The starting design was a nanobody (VHH) that rested all three of its CDR loops against a largely helical face of its target, an HPt domain-containing protein from Pseudomonadota.

Target sequence: METKPSTVPMDLPALREMLGGSDDLVGIILGKFRPEIEADISQLQVLVETDDIDAEAVRSLAHRLKGSCSNTKTLPMAEIAQALQFSMAGGDLVTAKPLVEALVTERARLEEYLSQQGY

Starting nanobody: EVQLVESGGGLVQPGGSLRLSCAASGFYYFSITDIHWVRRAPGKGEELVARINLLLDTTYYADSVKGRFTISADISKNTAYLQMNSLRVEDTAVYYCARGPPVKLTGPSLGPIQHWGQGTLVTVSS

The predicted pose of the binder on its target:
């Protein structure tokens, strides 16, 4: 994926506002969210490396990942997850690997950003 | 939020050329989408004219436009184009840009659409 958006990987101000302005709660939520998406993306990588991709398994996991990202204001990753979800619902397995690779790249961008923000 | 803005329509004589643009904004990744050009002639339904799958870099063209129209995109500008050459009176229509998830082409079916532009009028007349 050649072009990145100009926006940050997560809207931390919006997440903090959603959590009542509590920096402690932001830290707790991120502590749960980051391992969860790492596991989800790792499982997606496994699912798309087989010769016989289980489209429903990929779709379902992409849907879960989209939800987690939306709930934490991680909108660029939510967009990639949504594209994967909808492509799999249409039965198009050829797009699965490139979209999961886009998720891997976006996760790296998110991790760098969160580290820069002190998390 | 998501916007697709078509431009480049107008009045042209048969045999002429036009280039339509579709400037996209309000989303994060242009390269993980299908971009469609769809037209509606007066009193007729929708016809998929061309599609580009930006993720796979593949294209589809309706039989009525093959060899005359070319779809392309400039990812750095978040813009898709439709180059229309050798225009005919029957190409007269409102042309819409549309965006959807990337799917493998299965023929003339439009596929899922998430967002539509407002359209640009192309009139081919003497």
């Amino acid at each position: 994926m050649e072009t990145k958006p100009s926006t940050v990987p997560m809207d931390l101000p919006a997440l903090r506002e959603m959590l009542g302005g509590s920096d402690d709660l932001v830290g707790i939520i991120l502590g749960k969210f980051r391992p969860e998406i790492e596991a989800d993306i790792s499982q997606l990588q496994v699912l798309v490396e087989t010769d016989d991709i289980d489209a429903e398994a990929v779709r379902s996991l992409a849907h879960r990942l989209k939800g987690s990202c939306s709930n934490t204001k991680t909108l660029p990753m939510a967009e990639i997850a949504q594209a994967l979800q909808f492509s799999m619902a249409g039965g198009d397995l050829v797009t699965a690997k490139p979209l999961v690779e886009a998720l891997v790249t976006e996760r790296a961008r998110l991790e760098e950003y969160l580290s820069q923000q002190g998390y | 939020e998501v916007q697709l803005v078509e431009s480049g329509g107008g009045l042209v004589q048969p045999g002429g050329s036009l280039r339509l643009s579709c400037a996209a904004s309000g989303f994060y990744y242009f390269s993980i989408t299908d971009i469609h050009w769809v037209r509606r002639a007066p009193g007729k339904g929708e016809e998929l004219v061309a599609r580009i799958n930006l993720l796979l870099d593949t294209t589809y063209y309706a039989d009525s436009v093959k060899g005359r129209f070319t779809i392309s995109a400039d990812i750095s500008k978040n813009t898709a184009y439709l180059q229309m050459n050798s225009l005919r009176v029957e190409d007269t229509a409102v042309y819409y840009c549309a965006r959807g998830p990337p799917v493998k082409l299965t023929g003339p079916s439009l596929g899922p659409i998430q967002h539509w532009g407002q359209g640009t009028l192309v009139t081919v007349s003497s």

Every structure and outcome here was computed rather than measured, so the effects are plausible but untested. Residues are numbered sequentially along each chain, not by an antibody scheme.

In CDR1, Y28 and Y29 lay around the target's P76 and made backbone hydrogen bonds to its E79, while I32 met its I80, A83 and L99. In CDR2, L55 and L56 covered a patch around target T95. CDR3 reached the target's F86, S87 and D92. Each candidate was made from the best design so far, called the template.

The first mutation, Y28T, ranked far worse. The tyrosine had rested against the target's P5, L75, P76 and E79, and with threonine the model could not place the nanobody reliably. A short, branched side chain probably could not cover that largely nonpolar patch as the ring had.

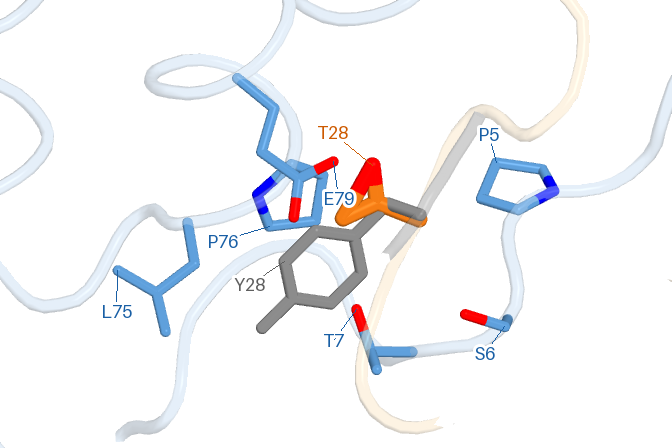
Y28T, with the old side chain in gray, the new one in orange, and target residues including P5, L75, P76 and E79 in blue. Only one of the repeated predictions is pictured each time, with dashes for its possible hydrogen bonds; some don't hold up in repeat predictions, and the text doesn't count them.

V103R, in CDR3, left the ranking about the same and was not kept. Arginine lay against target D92 as valine had, with no salt bridge despite the opposite charges. Elsewhere, the binder's I32 picked up target E79, and its L56 lost target T95.

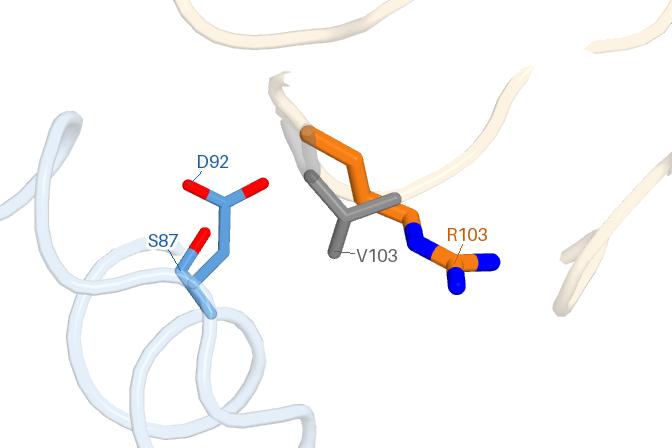
V103R beside target residues S87 and D92.

Together, F27P and L56K made the nanobody far less likely to bind, by the model. F27 had only grazed target E79, whereas L56 had leaned on target V94 and T95. No convincing complex emerged. Proline may have distorted CDR1, or a charged lysine may have suited the valine's surroundings poorly.

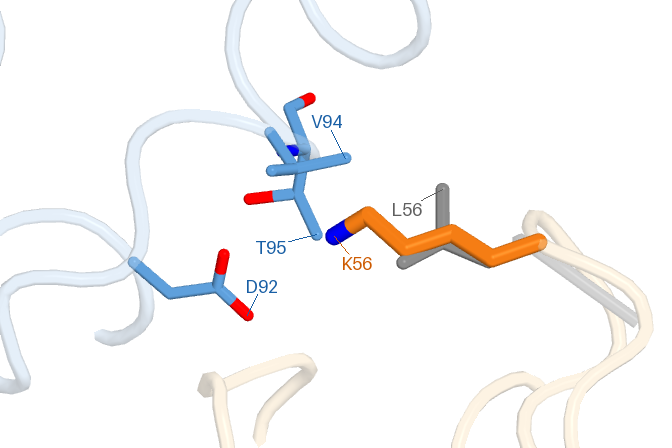
L56K, overlaid on the template's pose, near target D92, V94 and T95.

The candidate carrying L105G ranked worse. This CDR3 leucine had no consistent contact with the target, yet without it the nanobody's placement became uncertain. The contacts did not explain the result.

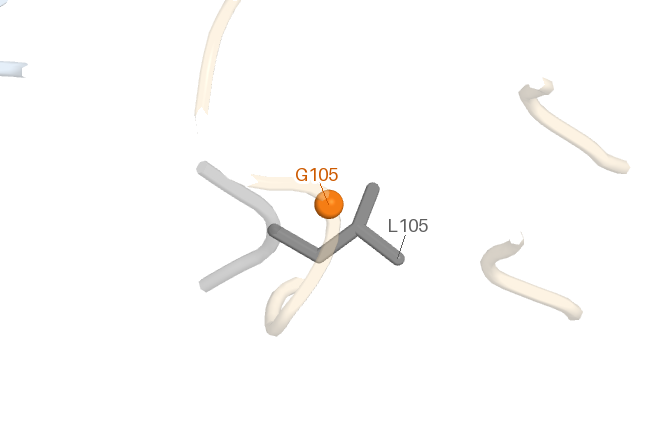
L105G, with no target residue near enough to be drawn.

With L56F, the model judged binding less likely. Leucine had fitted against the target's V94 and T95, while phenylalanine gave no dependable arrangement. Both are hydrophobic, so the ring's size or flat shape was the likelier problem.

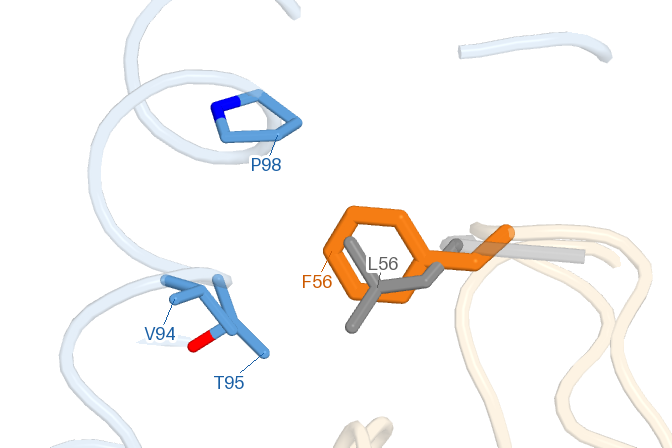
L56F next to target V94, T95 and P98.

A candidate combining Y29A, S31F, P102E and L110R ranked far worse. Y29 had touched the target's K4, P5, P76 and I80 and hydrogen-bonded to its E106, and the backbone of P102 had bonded to target S87. S31 and L110 had no regular partners. The model found no clear placement for this variant. Losing the tyrosine's ring and hydroxyl was a plausible cause, though no mutation was isolated.

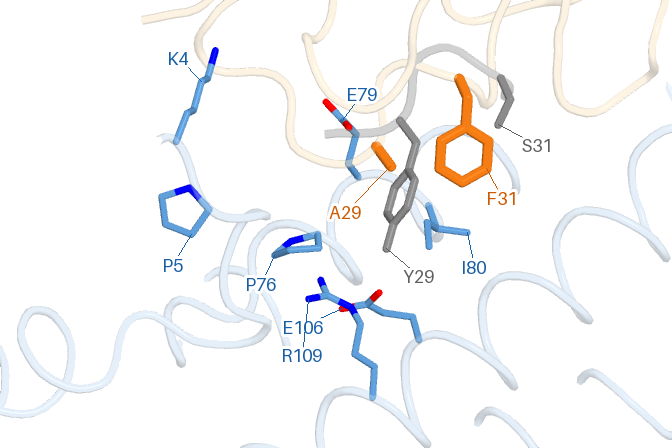
Y29A and S31F, with target residues including P76, E79, I80 and E106.

Pairing Y28V with L55F also ranked far worse. The pair removed the ring beside target L75 and P76 and enlarged a leucine that had nestled against target T95, P98 and L99. Either change could have caused the uncertain docking that followed.

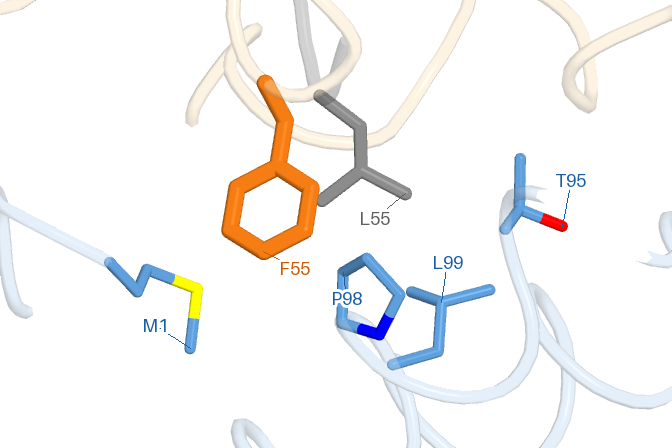
L55F, superimposed on the template's pose, with target M1, T95, P98 and L99.

T33A, P101Y, S109G and Q114E together ranked better, and this candidate became the template. P101 had touched only target F86, but tyrosine spread across Q82, A83 and F86 and hydrogen-bonded to Q82. Binder position 114 traded its contact with F86 for another hydrogen bond to Q82, while positions 33 and 109 had no lasting contacts before or after. Broader coverage of this target helix probably helped, although the gain belonged to the four mutations as a set.

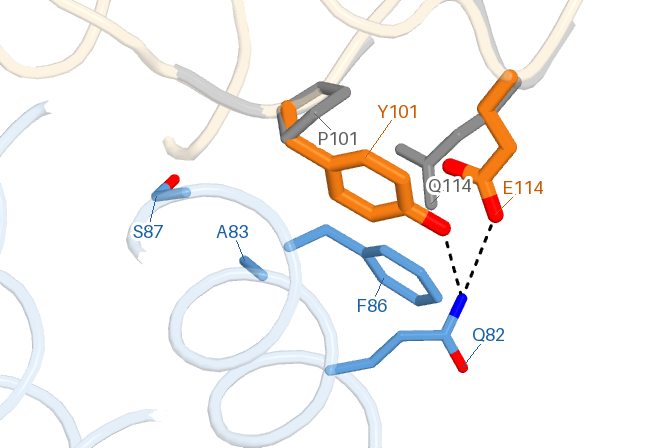
P101Y and Q114E beside target Q82, A83, F86 and S87.

On the new template, I32W made binding far less likely, by the model. Isoleucine had sat among the target's M1, I80 and L99, and with tryptophan the nanobody found no settled position. That hydrophobic space was probably too tight for a double ring.

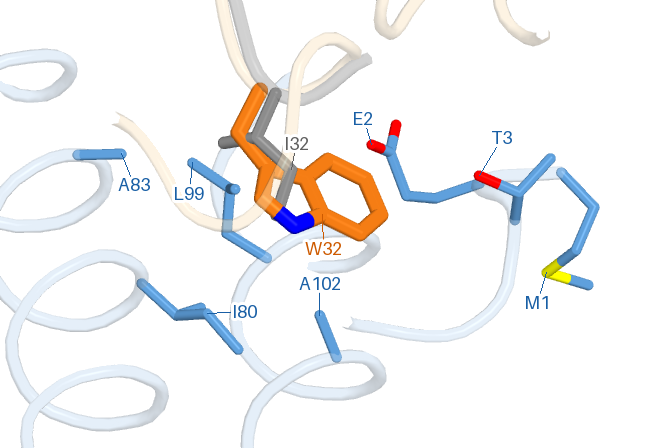
I32W among target residues including M1, I80, A83 and L99.

Y28S ranked far worse. In this template the tyrosine had contacted target T7, L75, P76 and E79, and the serine variant could not be docked with confidence. As with threonine, a hydroxyl on a small side chain seemed no substitute for the ring.

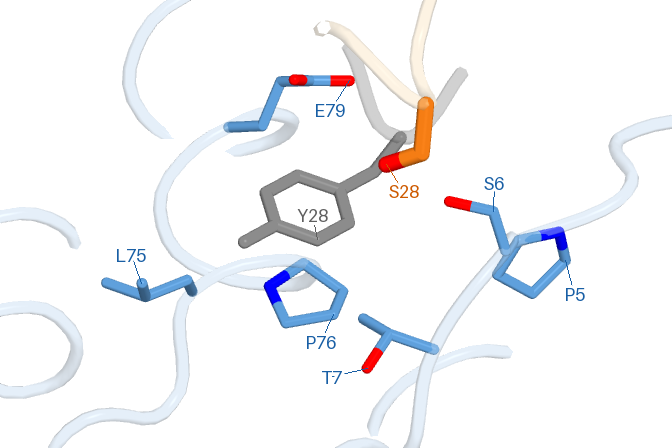
Y28S, laid over the template's pose, near target T7, L75, P76 and E79.

The model rated a candidate with Y28G and Y29H far less likely to bind. Glycine removed the side chain that had covered target L75 and P76. Histidine shortened the one that had touched target T3, P5, P76 and I80 and reached E106. The resulting complex was poorly defined, which suggested that CDR1 had lost its anchor.

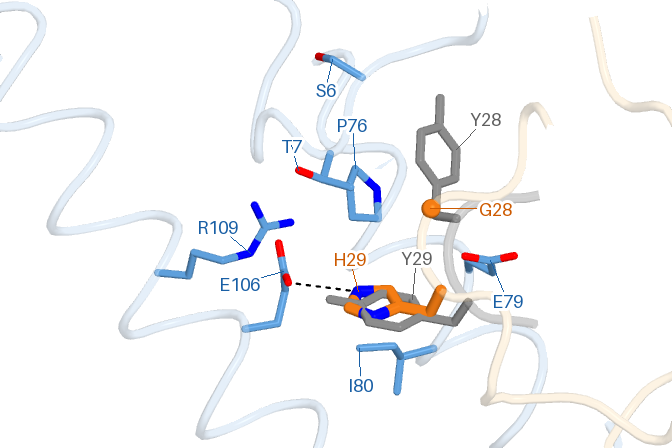
Y28G and Y29H, with target residues including P76, E79, I80 and E106.

K104A ranked far better and was carried forward. Lysine had made a backbone hydrogen bond to target D92 and touched V94, whereas alanine simply rested against D92. The binder's P102 gained a backbone hydrogen bond to target T95, its Y29 gained target M1, and its V103 let go of D92. Removing the long, charged side chain may have let CDR3 settle more comfortably.

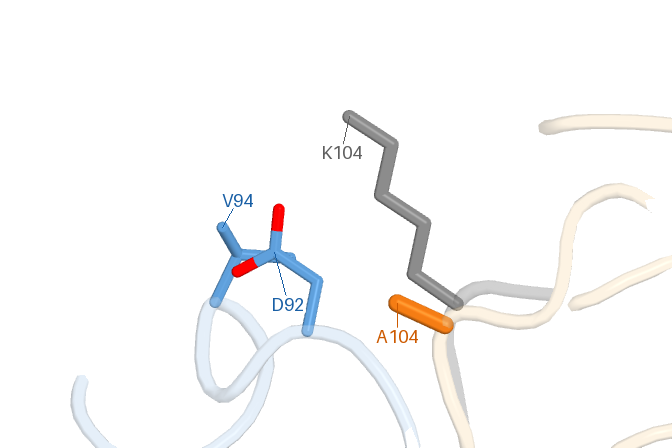
K104A near target D92 and V94.

The combination of F27L, F30Y, P102E and A104G ranked far worse. F27 and F30 had only brushed the target, and A104 had touched its D92. P102 was more involved, lying against target L99 with backbone hydrogen bonds to S87 and T95. No reliable arrangement remained. Replacing a rigid proline and adding a glycine may have loosened CDR3, but the four effects could not be separated.

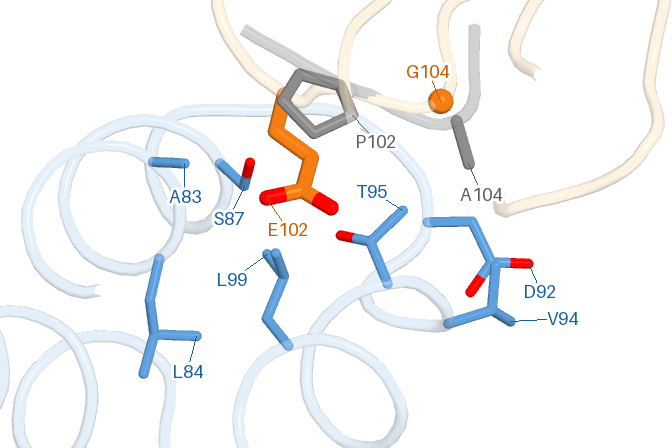
P102E and A104G, overlaid on the template's pose, with target residues including S87, D92, T95 and L99.

D57G with L105G was more likely to bind, by the model, and became the template. D57 had no persistent contact, L105 had just skimmed target G91, and neither glycine engaged the target. The binder's P102 gained target A83, while Y28, Y29 and A104 lost target T7, M1 and D92, respectively. These shifts offered no clear explanation. Since L105G alone had ranked worse in the starting design, the difference may have come from D57G or from the mutations adopted in between.

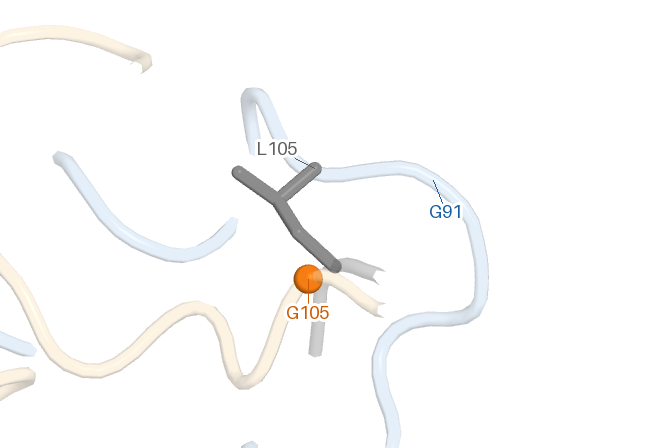
L105G beside target G91.

G107P ranked far worse and was dropped. Neither residue at this position held onto the target, and the binder's A104 and G105 even gained backbone hydrogen bonds to target D92. The contacts did not account for the fall, though proline may have restricted a turn that needed glycine's freedom.

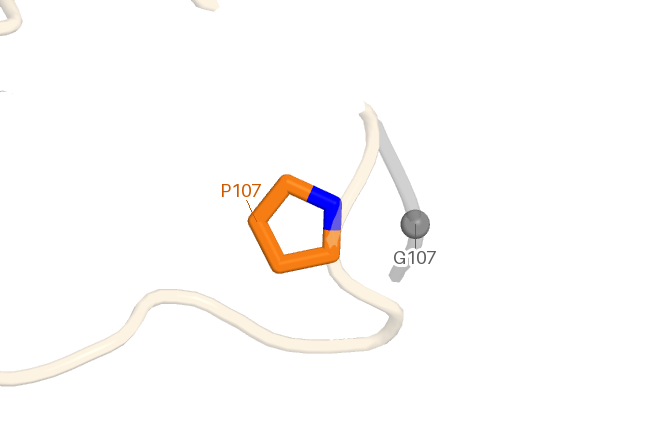
G107P, with no target residue close enough to show.

The best design overall therefore carried T33A, D57G, P101Y, K104A, L105G, S109G and Q114E. It ranked far better than the start, with a confidently predicted interface.

Final nanobody: EVQLVESGGGLVQPGGSLRLSCAASGFYYFSIADIHWVRRAPGKGEELVARINLLLGTTYYADSVKGRFTISADISKNTAYLQMNSLRVEDTAVYYCARGYPVAGTGPGLGPIEHWGQGTLVTVSS

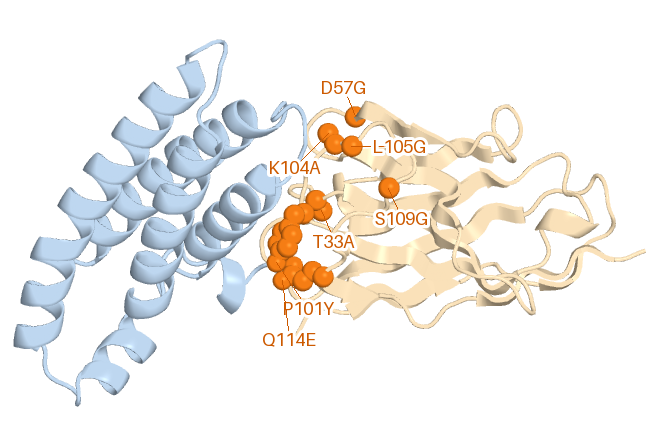
The final complex, with the target in pale blue, the binder in pale orange, and side chains that differ from the start as orange spheres.

Against this target, the predictions favored a binder with tyrosines at 28 and 29, covering the target's L75, P76 and I80 and hydrogen-bonding to its E79 and E106. They favored medium-sized aliphatic side chains nearby: I32 against target I80, and L55 and L56 over target V94, T95 and L99. In CDR3, the preferred design had tyrosine at 101 across target Q82, A83 and F86, proline at 102 with its backbone bonded to target S87 and T95, and valine at 103 against target G90. At 104, alanine was much preferred to lysine.

The changes to avoid were small residues at 28, bulky aromatics at 32 or 56, and proline at 107. Replacing Y29, L55 or P102 also looked risky, although those mutations were only tried alongside others.